The starting design is an antibody Fv set against a ferritin-like domain-containing protein from Enterobacteriaceae.

Target: MDHFSSVVDMFEQTVSDYQKRINALTSLTEDAQAANDKSAINFLKRYRKEEIVDGTLLQIILDEVRSAKKAGINMQQTDHYLVGVIDRYH

Starting design: VH: EVQLVESGGGVVQPGGSLRLSCVASGFDFRYAFMNWVRQAPGKGLEWVAFVIVVKNYKYYAESVRGRFTISRDDSKNTVFLQMDSLRPEDTAIYYCAKDNTDGTNLVSDRYLAHWGQGTLVTVSS VL: QSALTQPASVSGSPGQSITISCTGTSSNIGGGAPVSWYRQHPGEAPKAIIFDVSKRPSGISNRFSGSKFGNTASLTISGLQAEDEADYYCAALLLSLEYLFGGGTKVTVL

The two are predicted to dock like this:
Amino acid sequence: MDHFSSVVDMFEQTVSDYQKRINALTSLTEDAQAANDKSAINFLKRYRKEEIVDGTLLQIILDEVRSAKKAGINMQQTDHYLVGVIDRYH
Amino acid sequence: EVQLVESGGGVVQPGGSLRLSCVASGFDFRYAFMNWVRQAPGKGLEWVAFVIVVKNYKYYAESVRGRFTISRDDSKNTVFLQMDSLRPEDTAIYYCAKDNTDGTNLVSDRYLAHWGQGTLVTVSS
Amino acid sequence: QSALTQPASVSGSPGQSITISCTGTSSNIGGGAPVSWYRQHPGEAPKAIIFDVSKRPSGISNRFSGSKFGNTASLTISGLQAEDEADYYCAALLLSLEYLFGGGTKVTVL
């Protein structure tokens, strides 16, 4: 049995995982700054920017889908759309 | 230093078109969230549109949807606002503004951190 | 979407504290939307002074503070100074990442 009740629940977990990774990247960047490791700082800051963009876009899409569900739009079509989006970003 | 410089404002008749430009510097333009915000003379601020530059993801205020198109050119660090079917109520100073993306929270750390000087659009009847 | 409601004007004497309200609905401020505040001097672009209800961007004086209760956010300016005379706008960040602005408040220093 799948631990997710729907594709929306899995998408919510994916956004939460983005937030956890962004927090970890912030902490690692602080460690690299304390060590004066410019190469690591540059890499971590760029990776963090990419994660912020992707996580924000997924959050926007999730919130649009939640709004469509409230309006009574077909759940099966909504779930198929979200699977396509998740596959593109993962 | 972040700099945003708008241009392309002017006077046009109702039903006309204008294209605004916002040239950006001092940050990684690809990962920016860029906005247009307008202010009618003697009135308050009204959000117009944004683009996520690297994804070309666009969203518009209801009042301009279907008439305005936001776009960008990564090679020139420039955001555009194509304004068609202009109305007298579109008369405003148009500001280019950049979201803050330096915070850790995807949403709550967002605000319009940097603003240009604005460009005036006048739609006279 | 309706603008957030702000008083048209607020005034105070130098050295006093003033508070500007910004009232929304349960679908924005009351629903947890982040709130930011912008100061605009005449002829200038807006400048962010508060984000996420109560946080200050780098370089903003601690005389500016923000809070929220229910559907209403508040900006407090302590130690009022002549340069605080400006228009002040609140904004709620909607889930679409659209900004919903208040109508603005003119602050006058007497």

The Fv lies across the target's helices, with the heavy chain (HC) making most of the contact and the third loop of the light chain (LC) adding an edge. Numbering is sequential along each chain, and residues without HC or LC belong to the target. All structures and binding outcomes here are predicted, not measured. The baseline is the best design so far.

Problem 1. HC Tyr31 packs against Lys49, Glu50 and Val53 and hydrogen-bonds to Glu50. The HC Gly103 backbone bonds to Arg48. HC Leu106 touches Ile22, Ile52 and Gly55, its backbone bonding to Gln19. What follows from phenylalanine, lysine and lysine in their respective places?

Solution. Predicted binding is greatly reduced, and no reliable pose emerges. Losing a hydroxyl, crowding a glycine site and burying a charge are all plausible causes.

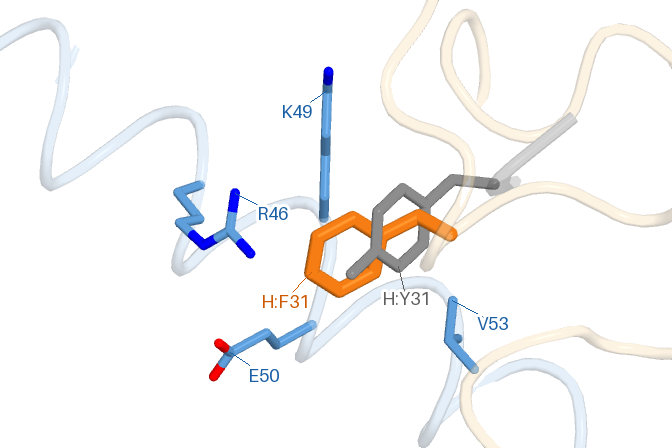
Phenylalanine in place of HC Tyr31 near Lys49, Glu50 and Val53, with old side chain gray, new orange and target blue. In every panel, a dashed line is a polar contact in that particular model; the text counts only contacts that most of the models share.

Problem 2. HC Ile52 rests on Leu57, and the HC Asp102 backbone bonds to Arg48. How do methionine in place of HC Ile52 and tryptophan in place of HC Asp102 fare?

Solution. The variant is inferior by the score. The methionine adds Val53 and Thr56, and the tryptophan adds Lys49 and Ile52, but HC Thr104 leaves Thr26. More contact need not mean a better fit.

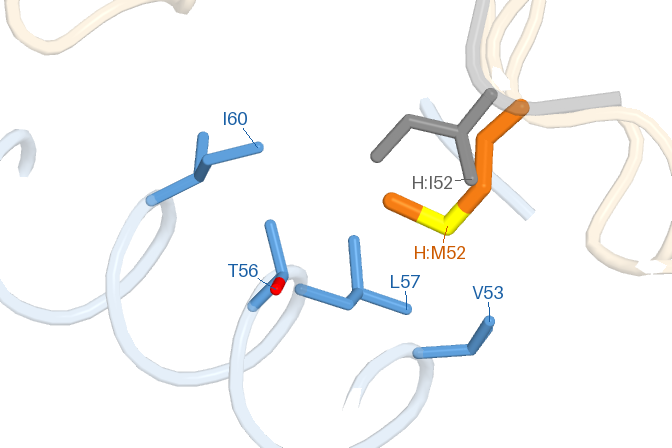
Methionine in place of HC Ile52, with Val53, Thr56 and Leu57.

Problem 3. HC Thr104 touches Thr26 and bonds to Gln19 through its backbone. What about valine there, with glycine in place of HC Asp102, beside Arg48?

Solution. The pair is computed to be unfavorable. The backbone bonds survive and HC Tyr57 reaches Tyr89, but the Thr26 contact goes. Glycine may also loosen the loop.

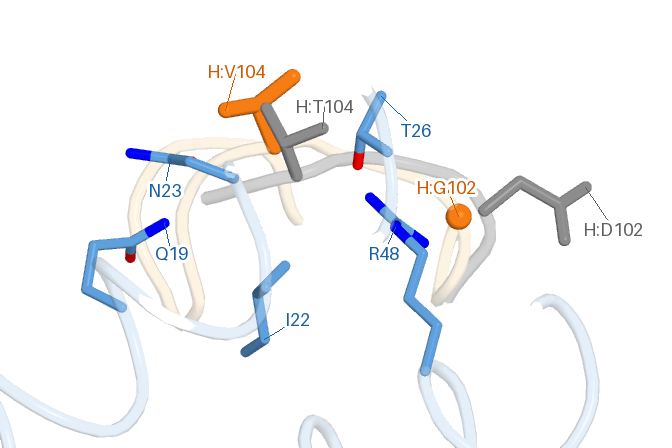
Valine at HC 104 and glycine at HC 102, with Gln19, Thr26 and Arg48.

Problem 4. HC Arg110 packs and hydrogen-bonds at Thr56, and LC Leu95 touches Asp63. What happens with glutamate and isoleucine in their respective places, plus isoleucine in place of HC Tyr31, Glu50's partner?

Solution. Predicted binding is sharply reduced, and the pose is uncertain. Removing the hydrogen-bonding groups of tyrosine and arginine together may be responsible.

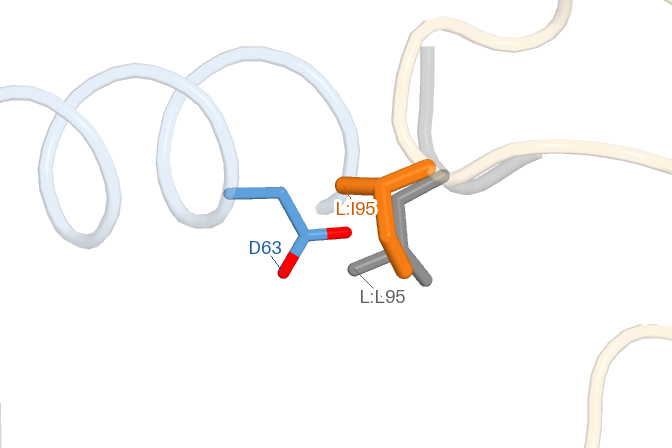
Isoleucine in place of LC Leu95 near Asp63, overlaid on the baseline pose.

Problem 5. HC Val54 sits on Val53, and HC Leu106 against Ile22 and Ile52. What do proline in place of HC Val54 and methionine in place of HC Leu106 do?

Solution. The design is far inferior by the score and lacks a dependable pose. Proline may distort its loop, or methionine may fit leucine's niche poorly.

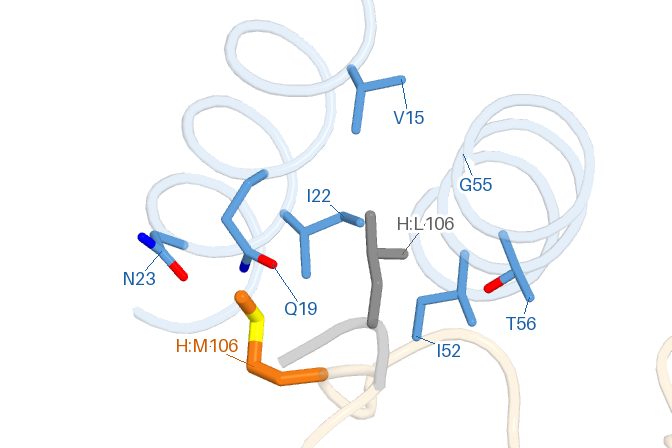
Methionine in place of HC Leu106 near Ile22, Ile52 and Gly55, overlaid on the baseline pose.

Problem 6. HC Tyr31, HC Ile52 and HC Arg110 meet Glu50, Leu57 and Thr56. What if they become phenylalanine, proline and valine, in that order?

Solution. The set is computed to be strongly unfavorable, with no convincing placement. Lost hydrogen bonds or a constrained backbone could explain it.

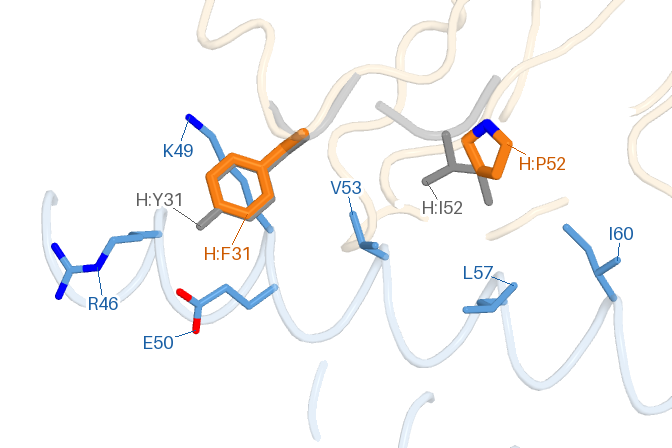
Phenylalanine at HC 31 and proline at HC 52 near Glu50, Val53 and Leu57, overlaid on the baseline pose.

Problem 7. HC Gly103 lies by Arg48, and HC Thr104 by Gln19 and Thr26. What comes of leucine in place of the glycine and serine in place of the threonine?

Solution. Predicted binding is much reduced, and the pose is unresolved. Both variants replacing this glycine fare badly, suggesting little room for a side chain, though neither isolates it.

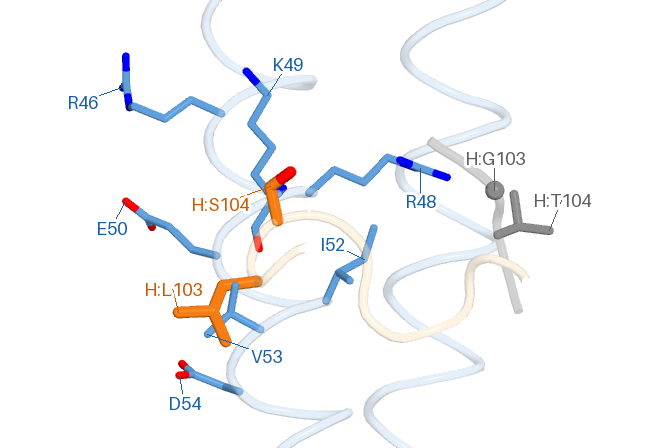
Leucine at HC 103 and serine at HC 104 near Arg48, Lys49 and Ile52, overlaid on the baseline pose.

Problem 8. How does valine do in place of both HC Thr104, on Thr26, and LC Leu95, on Asp63?

Solution. Predicted binding is essentially unchanged. LC Val95 still touches Asp63, while HC Val104 keeps Gln19 but loses Thr26. Valine seems tolerable here, which casts suspicion on the glycine in trial 3.

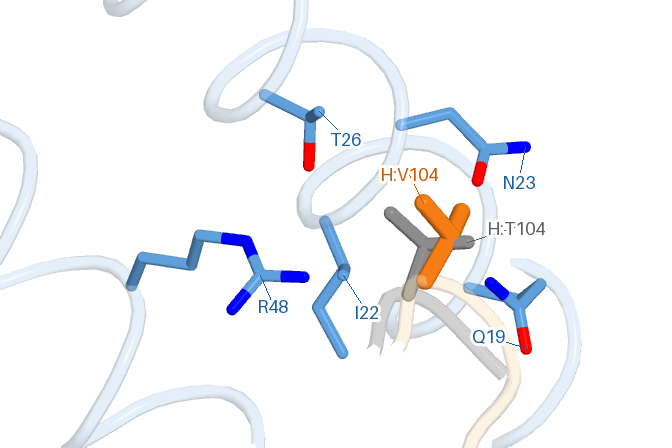
Valine in place of HC Thr104, with Gln19 and Thr26.

Problem 9. LC Leu97 packs against Thr56 and Ile60. What about phenylalanine there, with asparagine in place of HC Tyr31, which covers Lys49, Glu50 and Val53?

Solution. The pair is far inferior by the score, yielding no trustworthy pose. Every variant lacking HC Tyr31 suffers, hinting that ring and hydroxyl both matter, although other substitutions always accompany its loss.

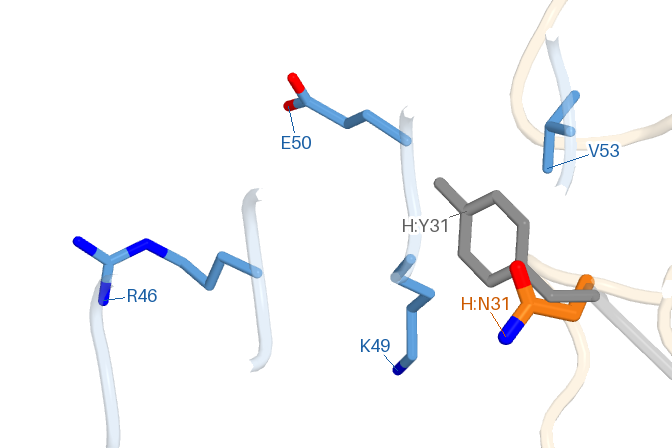
Asparagine in place of HC Tyr31, with Lys49, Glu50 and Val53.

Problem 10. HC Asp28 forms a salt bridge with Lys49, and LC Leu95 touches Asp63. What follows from phenylalanine in place of each, plus serine in place of HC Asp102, beside Arg48?

Solution. The combination is computed to be highly unfavorable. HC Phe28 merely packs on Lys49, LC Phe95 touches Asp63 and Glu64, and HC Ser102 keeps the backbone bond. Rings against charged residues probably cannot repay a lost salt bridge.

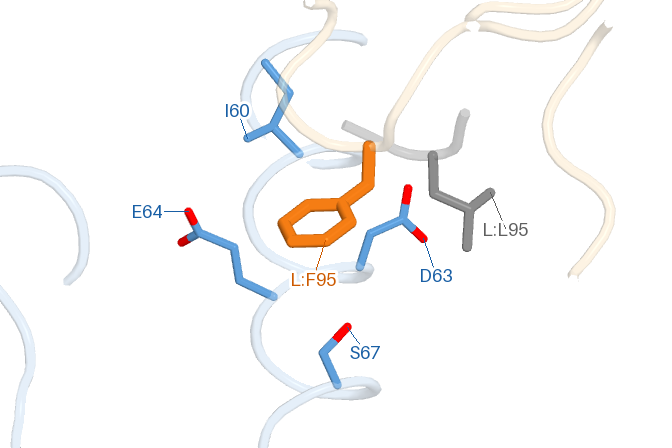
Phenylalanine in place of LC Leu95, with Asp63 and Glu64.

Problem 11. HC Phe33 leans on Thr56, and HC Leu106 on Ile22 and Ile52. How do threonine in place of HC Phe33 and histidine in place of HC Leu106 fare?

Solution. Predicted binding is greatly reduced, with no settled pose. Both substitutions put more polar groups where nonpolar packing is probably needed.

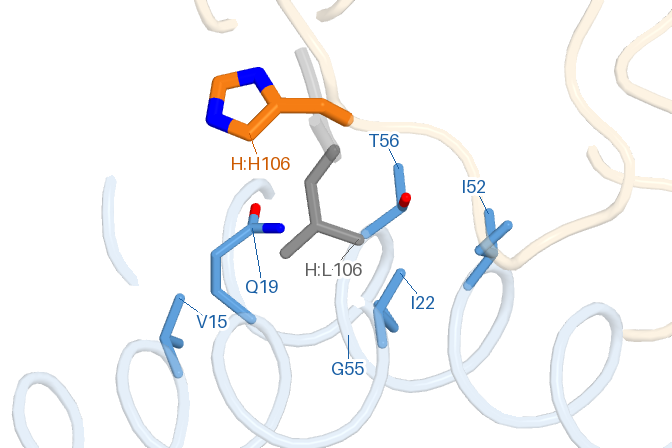
Histidine in place of HC Leu106 near Ile22, Ile52 and Gly55, overlaid on the baseline pose.

Problem 12. HC Thr104 touches Gln19 and Thr26, while HC Val107 only grazes Gln59. What do aspartate in place of HC Thr104 and isoleucine in place of HC Val107 do?

Solution. The variant is superior by the score and becomes the baseline. HC Asp104 keeps the old contacts, hydrogen-bonds to Thr26 and forms a salt bridge with Arg48. HC Ile107 packs against Gln59, and HC Thr101 against Ile52. Charge pairing and longer reach may both contribute.

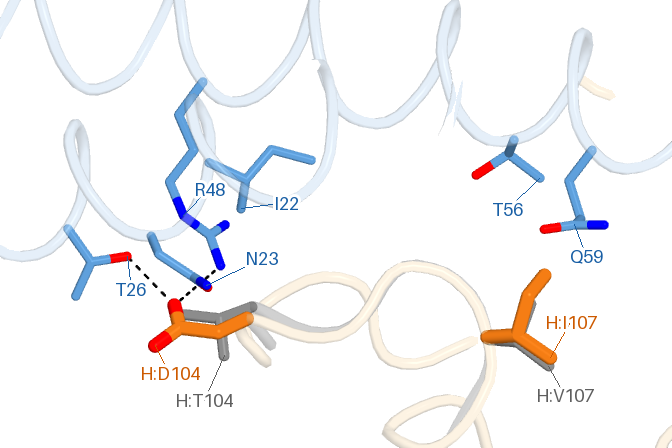
Aspartate at HC 104 and isoleucine at HC 107, with Thr26, Arg48 and Gln59.

Problem 13. HC Asp28 pairs with Lys49, and LC Ser96 brushes Ile60 and Asp63. What about asparagine in place of HC Asp28 and aspartate in place of LC Ser96?

Solution. The pair is computed to be strongly unfavorable, and its placement is doubtful. Likely causes are the forfeited salt bridge and repulsion from Asp63.

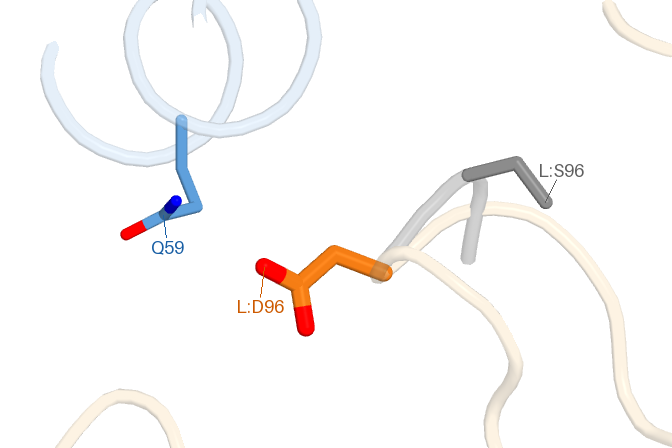
Aspartate in place of LC Ser96 near Gln59, overlaid on the baseline pose.

Problem 14. HC Asp102 bonds to Arg48 through its backbone, LC Leu94 has no steady contact, and LC Leu97 touches Thr56 and Ile60. What if they become glutamate, isoleucine and arginine, respectively?

Solution. Predicted binding is improved, and all three carry forward. LC Arg97 keeps Ile60 and forms a salt bridge with Glu64, while LC Ser96 packs on Ile60 and hydrogen-bonds to Asp63. HC Glu102 retains the backbone bond, and LC Ile94 stays clear. HC Thr101 loses Arg48 and Ile52, and HC Arg110 its bond to Thr56. The new charge pair plausibly outweighs these losses, though it is not tested alone.

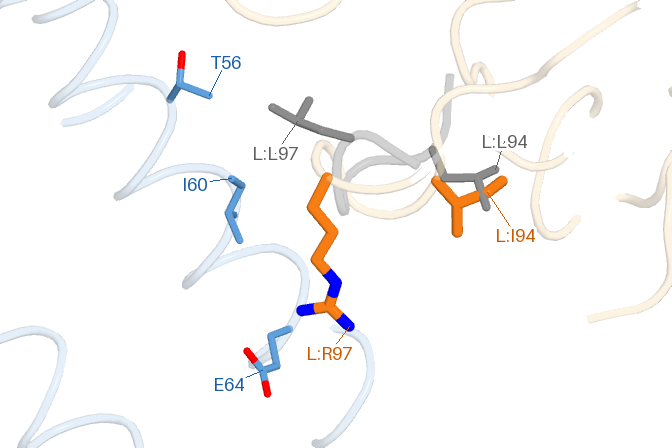
Arginine at LC 97 and isoleucine at LC 94, with Thr56, Ile60 and Glu64.

Problem 15. HC Ala32, HC Asn56 and LC Pro34 make no lasting target contact. What comes of glycine, aspartate and alanine in their respective places?

Solution. The variant is about level by the score, so the baseline stays. The new residues also keep off the target, which probably explains why.

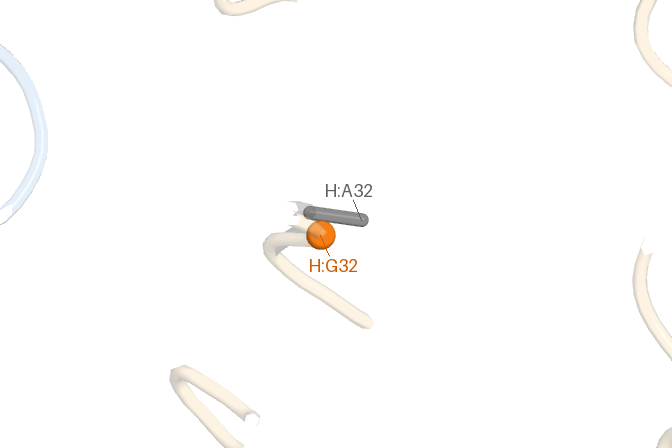
Glycine in place of HC Ala32, with no target residue close enough to draw.

The best design comes from trial 14 and carries HC Glu102, Asp104 and Ile107 with LC Ile94 and Arg97. Its predicted binding is greatly improved over the start, with moderate confidence in the interface.

Final design: VH: EVQLVESGGGVVQPGGSLRLSCVASGFDFRYAFMNWVRQAPGKGLEWVAFVIVVKNYKYYAESVRGRFTISRDDSKNTVFLQMDSLRPEDTAIYYCAKDNTEGDNLISDRYLAHWGQGTLVTVSS VL: QSALTQPASVSGSPGQSITISCTGTSSNIGGGAPVSWYRQHPGEAPKAIIFDVSKRPSGISNRFSGSKFGNTASLTISGLQAEDEADYYCAALILSREYLFGGGTKVTVL

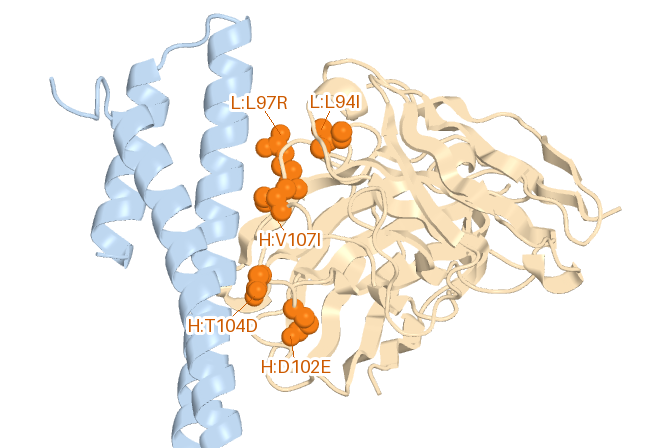
The final complex, with target pale blue, binder pale orange and substituted side chains as orange spheres.

The predictions favor nonpolar packing flanked by matched charges. HC Leu106 suits the patch at Ile22, Ile52 and Gly55, HC Tyr31 offers a ring to Val53 and a hydrogen bond to Glu50, and HC Phe33, Val54, Lys55 and Tyr57 cover the strip from Val53 to Ile60. Around these, the models favor acids at HC 28 and HC 104 for Lys49 and Arg48, and bases at HC 55 and LC 97 for Asp54 and Glu64. They also retain glycine at HC 103, isoleucine at HC 107 against Gln59, and serine at LC 96 for Asp63.

Judging from combined substitutions, the things to avoid are replacing HC Tyr31 or Leu106, neutralizing HC Asp28, adding bulk at HC 103, putting proline in the second HC loop and placing an acid beside Asp63.